Design review of a minibinder against a SufD family Fe-S cluster assembly protein

Target, the SufD family protein from Bacteroidota (possibly a single domain of it): ISWTQVETGSAITWKYPGVILKGDNSVGEFYSVAMTRNMQVADTGTKMIHLGKNTRSKIVSKGISAGKSHNSYRGLVKIGPNADKSRNFTQCDSLLIGDRCGAHTFPYIENKNRTALLEHEATTSKIGEDQIFYLNQRGIDPEKAVGLIVNGYAKEVLNQLPMEFAVEAQKLLAISLEGSVG

Starting minibinder, 69 residues: GLRLKVTVTDKYGRQLTITKVIPDDQVTAELTNRLLYEMTQILMRRLLPPGEKNYRVRPIIQFVDDDDN

Predicted complex (target, then binder):
Amino acid sequence: ISWTQVETGSAITWKYPGVILKGDNSVGEFYSVAMTRNMQVADTGTKMIHLGKNTRSKIVSKGISAGKSHNSYRGLVKIGPNADKSRNFTQCDSLLIGDRCGAHTFPYIENKNRTALLEHEATTSKIGEDQIFYLNQRGIDPEKAVGLIVNGYAKEVLNQLPMEFAVEAQKLLAISLEGSVG
Amino acid sequence: GLRLKVTVTDKYGRQLTITKVIPDDQVTAELTNRLLYEMTQILMRRLLPPGEKNYRVRPIIQFVDDDDN
Repeated sequence: ISWTQVETGSAITWKYPGVILKGDNSVGEFYSVAMTRNMQVADTGTKMIHLGKNTRSKIVSKGISAGKSHNSYRGLVKIGPNADKSRNFTQCDSLLIGDRCGAHTFPYIENKNRTALLEHEATTSKIGEDQIFYLNQRGIDPEKAVGLIVNGYAKEVLNQLPMEFAVEAQKLLAISLEGSVG
Repeated sequence: GLRLKVTVTDKYGRQLTITKVIPDDQVTAELTNRLLYEMTQILMRRLLPPGEKNYRVRPIIQFVDDDDN
């Protein structure tokens, strides 16, 4: 099963979908991108529960914050006692545009199976005002420069969607990005 | 016990790692997640300049036999 989520445009967003991998050898994937700007707050997350043997999960969450906005991701991974040889991989990436926005990641891990492996990777990256200034000196206006970077960043998540949904999500992210530089 | 291995990588690719094993009779979700947080904060303070926003944190959580501690 695969779930892909795109969040834009709300003053406050609060969403926590859950996946339960009940059958042996079942696979669950969760992909999320959340864009916040101005004073917006997003608090998103996943609940991934492994019950069956040899179950595998992959979580990719990307947050893009601009202005004075804040993105939080809350990841819950539970490995049940019977989930022999199960594996979880969680990747949570945060992109900060400018100097006044923030992001937080709150992992929560409960592993009750001695043969399971859980891996988490969290990155935080900032596009600082000096990087934007450098691109502007080469003839790219700041809003366009940030747009190129955000499009590339979000594309990793959007490539998991069928093309028709990916196109709509790109339009929503582009609208949400307008005016977010500075 | 439950082995917690946390690696922090800076923007230049330099890394520091801490490994800790929680004994089987002490494993709880609360202790596990508190130690992961504390280990991460220690590594970030040692490797990263204050306020650094470009970094990677990679915890790996796995039970190991007690004699491998």

Every structure and every effect on binding described here was computed, not measured in an experiment.

The first variant, Thr32Val + Lys53Ile, was predicted to bind far more weakly than the starting design, which remained the template. In the binder, Thr32 on the helix had no stable partner, while Lys53, in a loop, lay against target Leu96 and Lys126. A short, branched isoleucine may have fitted there less well, but the variant could not be placed reliably, and neither swap was tested alone.

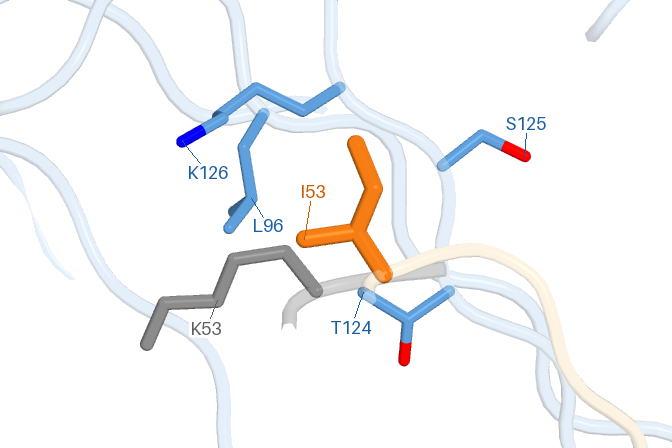
Lys53Ile, with the old side chain in gray, the new one in orange, and target Leu96, Thr124, Ser125 and Lys126 in blue. The close-ups each come from a single predicted structure, whose polar contacts are dashed; the description keeps to bonds found in a majority of the models.

With Asn33Ser + Tyr55Gln, computed binding went down sharply. The binder's helical Asn33 had rested on target Tyr108 and hydrogen-bonded to the Ile109 backbone. Tyr55, in the binder's third strand, had met target Thr124 through both backbone pairing and packing. No dependable complex emerged, but serine may have been too short for the hydrogen bond, and glutamine lacked the ring's packing surface.

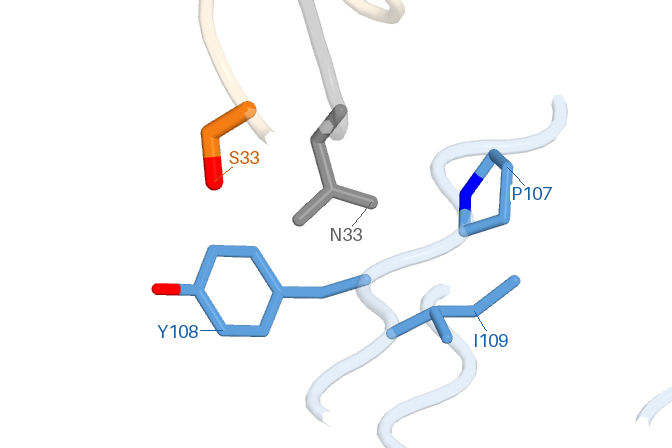
Asn33Ser, overlaid on the template's pose, with target Pro107, Tyr108 and Ile109.

Ile61Ala + Phe63Trp + Asp65Leu was less likely to bind, by the model. In the template's third strand, Ile61 had contacted target Ile109 and Leu118, and Phe63 had lain against target Asn111, Asn113 and Arg114. Binder Asp65, in the following loop, only grazed that arginine. The variant's position was uncertain, so lost hydrophobic contact at 61 and crowding at 63 were no more than plausible causes.

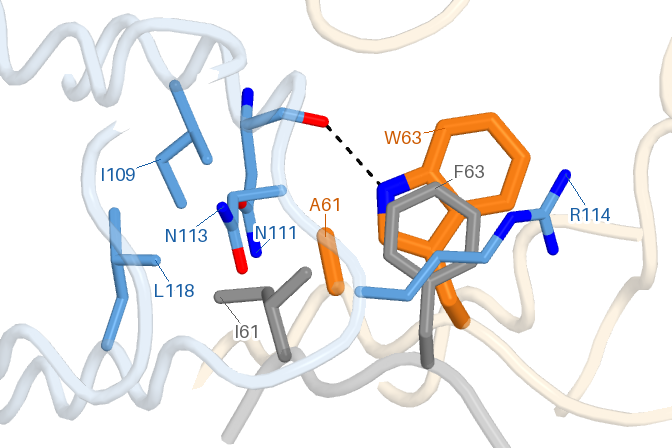
Phe63Trp and Ile61Ala with target Ile109, Asn111, Asn113, Arg114 and Leu118.

Leu36Phe + Ile60Pro was expected to hurt binding. Leu36 on the binder's helix had just brushed target Ile109, and Ile60 in its third strand had leaned on target Glu119. Proline restricts the backbone and may have distorted the pairing strand, although the model gave no trustworthy arrangement to confirm this.

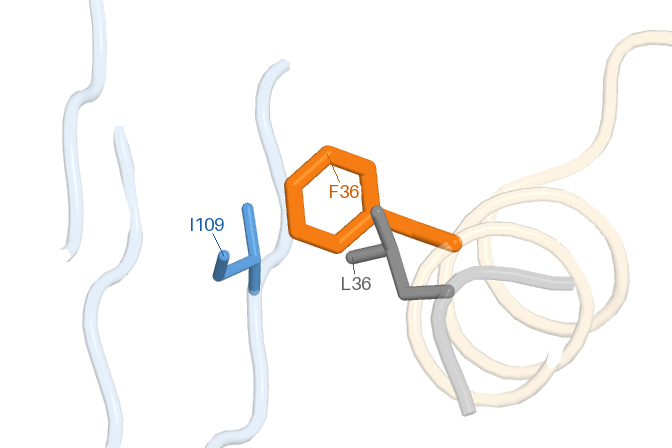
Leu36Phe, overlaid on the template's pose, with target Ile109.

Arg14Lys + Phe63Tyr was predicted to bind more tightly and became the template. Position 14, in the binder's second strand, made no lasting target contact with either side chain. Tyr63 kept an aromatic ring against target Asn113 and Arg114, though in this model it no longer lay against Asn111. A hydroxyl-bearing ring may suit that polar patch, but the contacts did not clearly explain the gain.

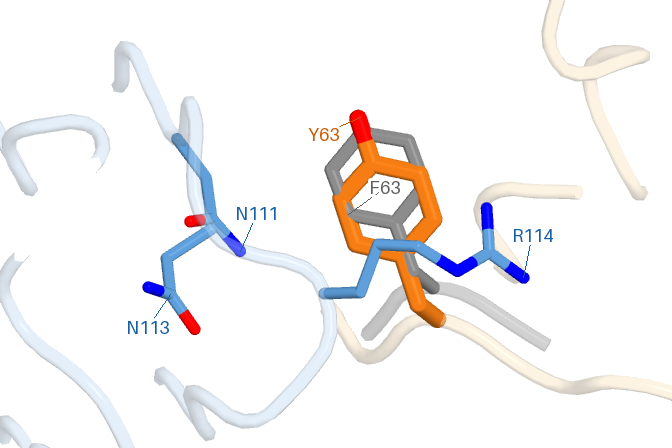
Phe63Tyr with target Asn111, Asn113 and Arg114.

Computed binding went down with Lys14Asn + Lys20Thr. Both positions lay in the binder's second strand and had no consistent contact with the target before or after. The contacts therefore offered no explanation; the loss of positive charge or an effect on the fold could have been responsible.

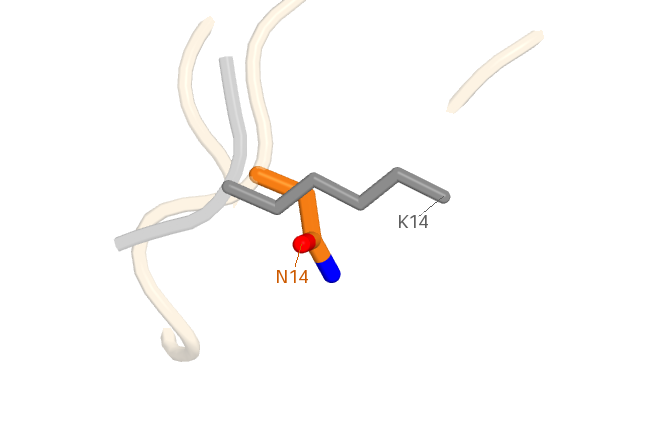
Lys14Asn, with no target residue near enough to be drawn.

The modelled interface deteriorated greatly with Ala29Phe + Val57Ile + Asp65Glu. In the template, Ala29 on the helix sat against target Tyr108 and Glu110, Val57 in the third strand paired with the backbone of target Ala122, and Asp65 now formed a salt bridge with target Arg114. The variant found no convincing placement. A bulky ring at 29 might have pushed the helix away, though the two milder swaps could also have contributed.

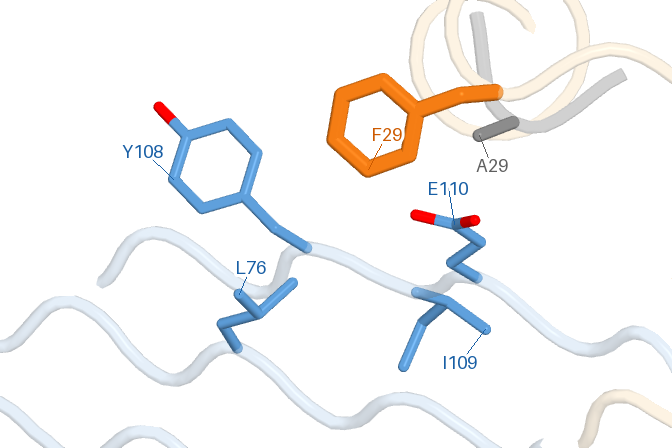
Ala29Phe with target Leu76, Tyr108, Ile109 and Glu110.

Ala29Ser + Asn54His was predicted to bind more weakly. Binder Ser29 retained the contacts with target Tyr108 and Glu110. In the loop before the binder's third strand, His54 kept asparagine's hydrogen bond to the target Lys126 backbone and added packing against Ser125 and Lys126. Since neither position lost a contact, the decline went unexplained.

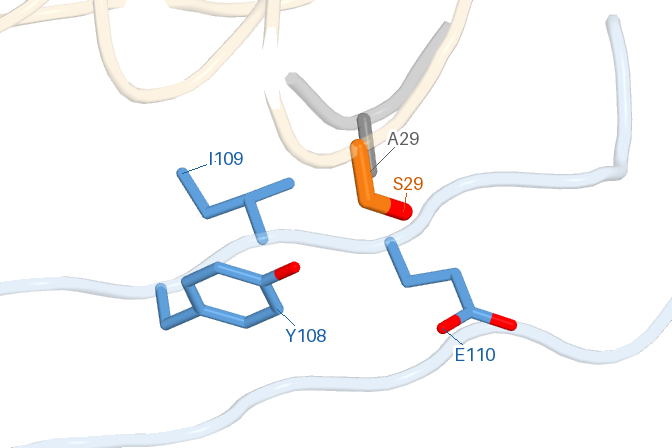
Ala29Ser with target Tyr108, Ile109 and Glu110.

With Thr28Ser + Glu52Asp + Pro59Lys, computed binding went up by a large margin, and all three swaps entered the template. Binder loop positions 28 and 52 had no steady partners in either form. In the third strand, Lys59 kept the backbone pairing with target His120 but gave up proline's packing on it, and binder Ile60 lost its contact with target Glu119. Unlike proline, lysine has a backbone NH and readily adopts strand geometry, so a more regular strand was a reasonable explanation, although this swap was not isolated.

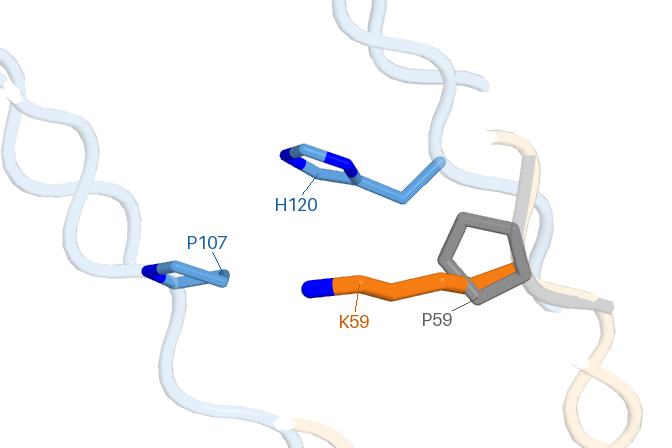
Pro59Lys with target Pro107 and His120.

Asp24Ser + Asn33Arg was much less likely to bind than the new template, by the model. At binder loop position 24, a salt bridge to target Arg114 became an ordinary hydrogen bond. Binder Arg33 still touched target Tyr108 but lost the hydrogen bond to the Ile109 backbone. Either loss could have mattered, and the result agreed with the earlier Asn33Ser variant in suggesting that asparagine had the reach this site needed.

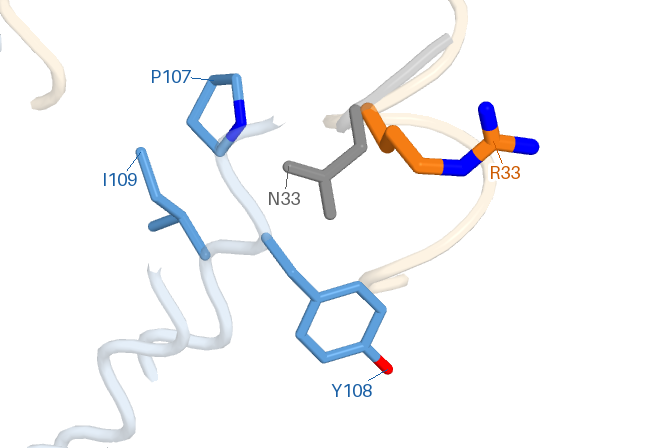
Asn33Arg with target Pro107, Tyr108 and Ile109.

Lys14Asn + Met44Lys + Tyr63Phe left predicted binding about the same, and the template was kept. Binder positions 14 and 44, the latter on the helix, had no persistent target contacts. The template's Tyr63 by now touched target Asn111, Asn113 and Arg114 and hydrogen-bonded to the Asn111 backbone. Phenylalanine preserved the packing without that bond, suggesting that the ring mattered more than the hydroxyl.

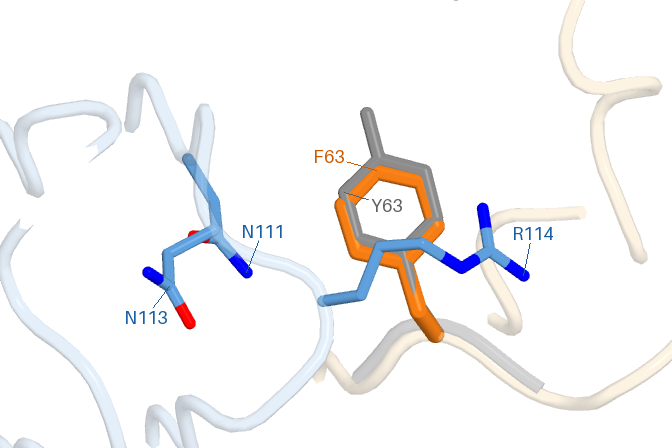
Tyr63Phe with target Asn111, Asn113 and Arg114.

Computed binding hardly moved with Ala29Asp + Asn54Ser, which was not carried forward. Binder Asp29 gained a salt bridge to target Lys112, but left Tyr108 and brought its negative charge close to Glu110. Binder Ser54 maintained the hydrogen bond to the target Lys126 backbone. Elsewhere, binder Lys53 lost the template's backbone bond to target Ser125, and binder Tyr63 its packing against target Asn111. The gain and the losses may have cancelled.

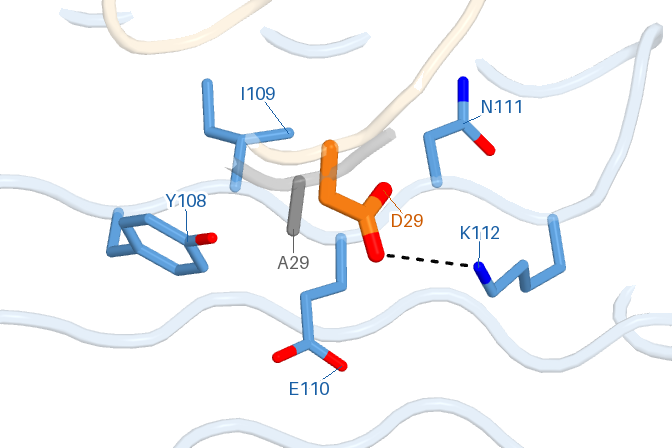
Ala29Asp with target Tyr108, Ile109, Glu110, Asn111 and Lys112.

Lys53Tyr + Ile61Leu was expected to hurt. Binder Tyr53 stayed against target Lys126 but lost both the Leu96 contact and the backbone bond to Ser125. Binder Leu61 still touched target Ile109 and paired with the Leu118 backbone, yet no longer packed against Leu118. Isoleucine's branching may have filled that hydrophobic site better, though either swap could have caused the drop.

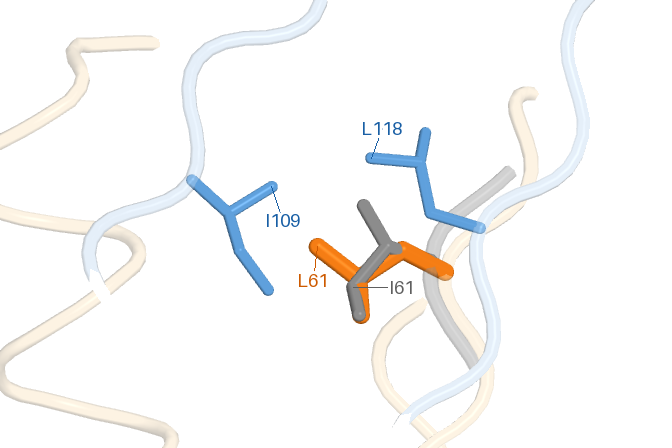
Ile61Leu with target Ile109 and Leu118.

The modelled interface deteriorated with Lys20Thr + Lys53Pro + Tyr63Phe. Binder Pro53 kept only the contact with target Lys126, losing Leu96 and Ser125, while binder Phe63 again lacked the bond to the target Asn111 backbone. As Tyr63Phe had appeared in a neutral variant, position 53 was a likelier cause. Lys20Thr made no steady contact but could not be excluded, having featured in an earlier decline.

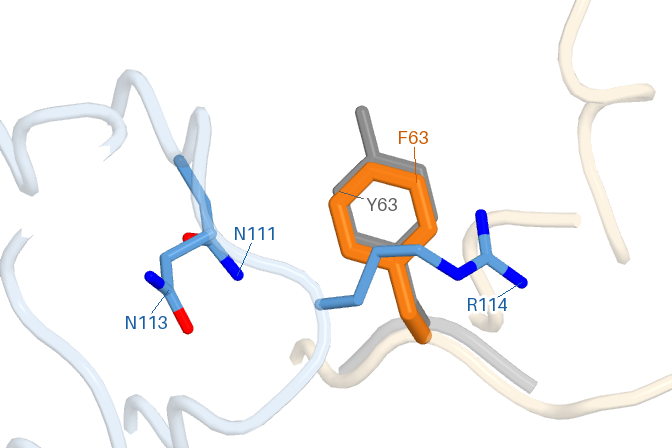
Tyr63Phe beside target Asn111, Asn113 and Arg114.

Asn54Tyr + Arg56His + Ile61Leu was predicted to bind far more weakly. Binder Tyr54 lay against target Ser125 and Lys126 but dropped the hydrogen bond to the Lys126 backbone. In the third strand, His56 still touched target Glu121 but lost arginine's salt bridge to it and the contact with Thr123. Binder Leu61 again shed its packing against target Leu118. Binder Arg58 picked up packing and a salt bridge with target Glu121, apparently too little to compensate.

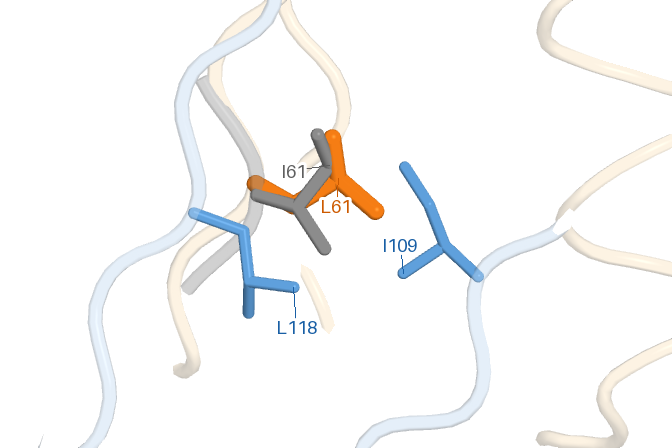
Ile61Leu beside target Ile109 and Leu118.

The best design overall carried Arg14Lys + Thr28Ser + Glu52Asp + Pro59Lys + Phe63Tyr. It had a confidently modelled interface and was predicted to bind far more tightly than the starting design.

Final sequence: GLRLKVTVTDKYGKQLTITKVIPDDQVSAELTNRLLYEMTQILMRRLLPPGDKNYRVRKIIQYVDDDDN

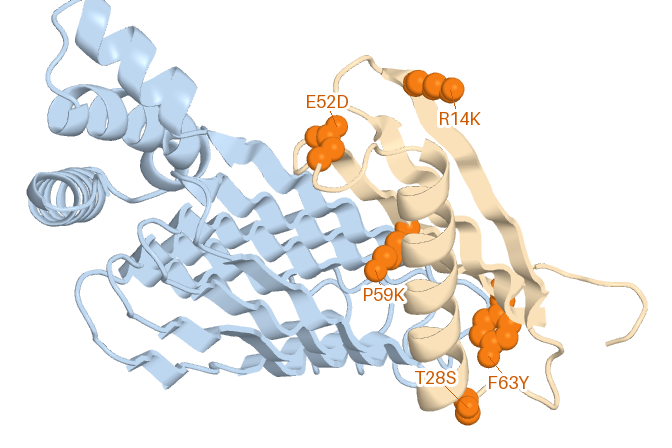
The whole final complex, with the target in pale blue, the binder in pale orange and the side chains that differ from the start as orange spheres.

The predictions favored a binder strand that paired through positions 55, 57, 59 and 61 with the backbone of target Thr124, Ala122, His120 and Leu118. Along that strand they favored Arg56 and Arg58 opposite target Glu121 and Glu119, isoleucine at 61 against target Ile109 and Leu118, and tyrosine or phenylalanine at 63. Around it, the best design used Asp24 and Asp65 to engage target Arg114, a small Ala29 against target Tyr108, Asn33 to reach the target Ile109 backbone, a long Lys53 against target Leu96, and a small hydrogen-bonding residue at 54 for the target Lys126 backbone.

The predictions disfavored variants with proline in the pairing strand, a bulky ring at 29 or 54, or replacements of Asn33, Lys53, Arg56 or Ile61. Because every variant combined swaps, each single-position preference remained an inference.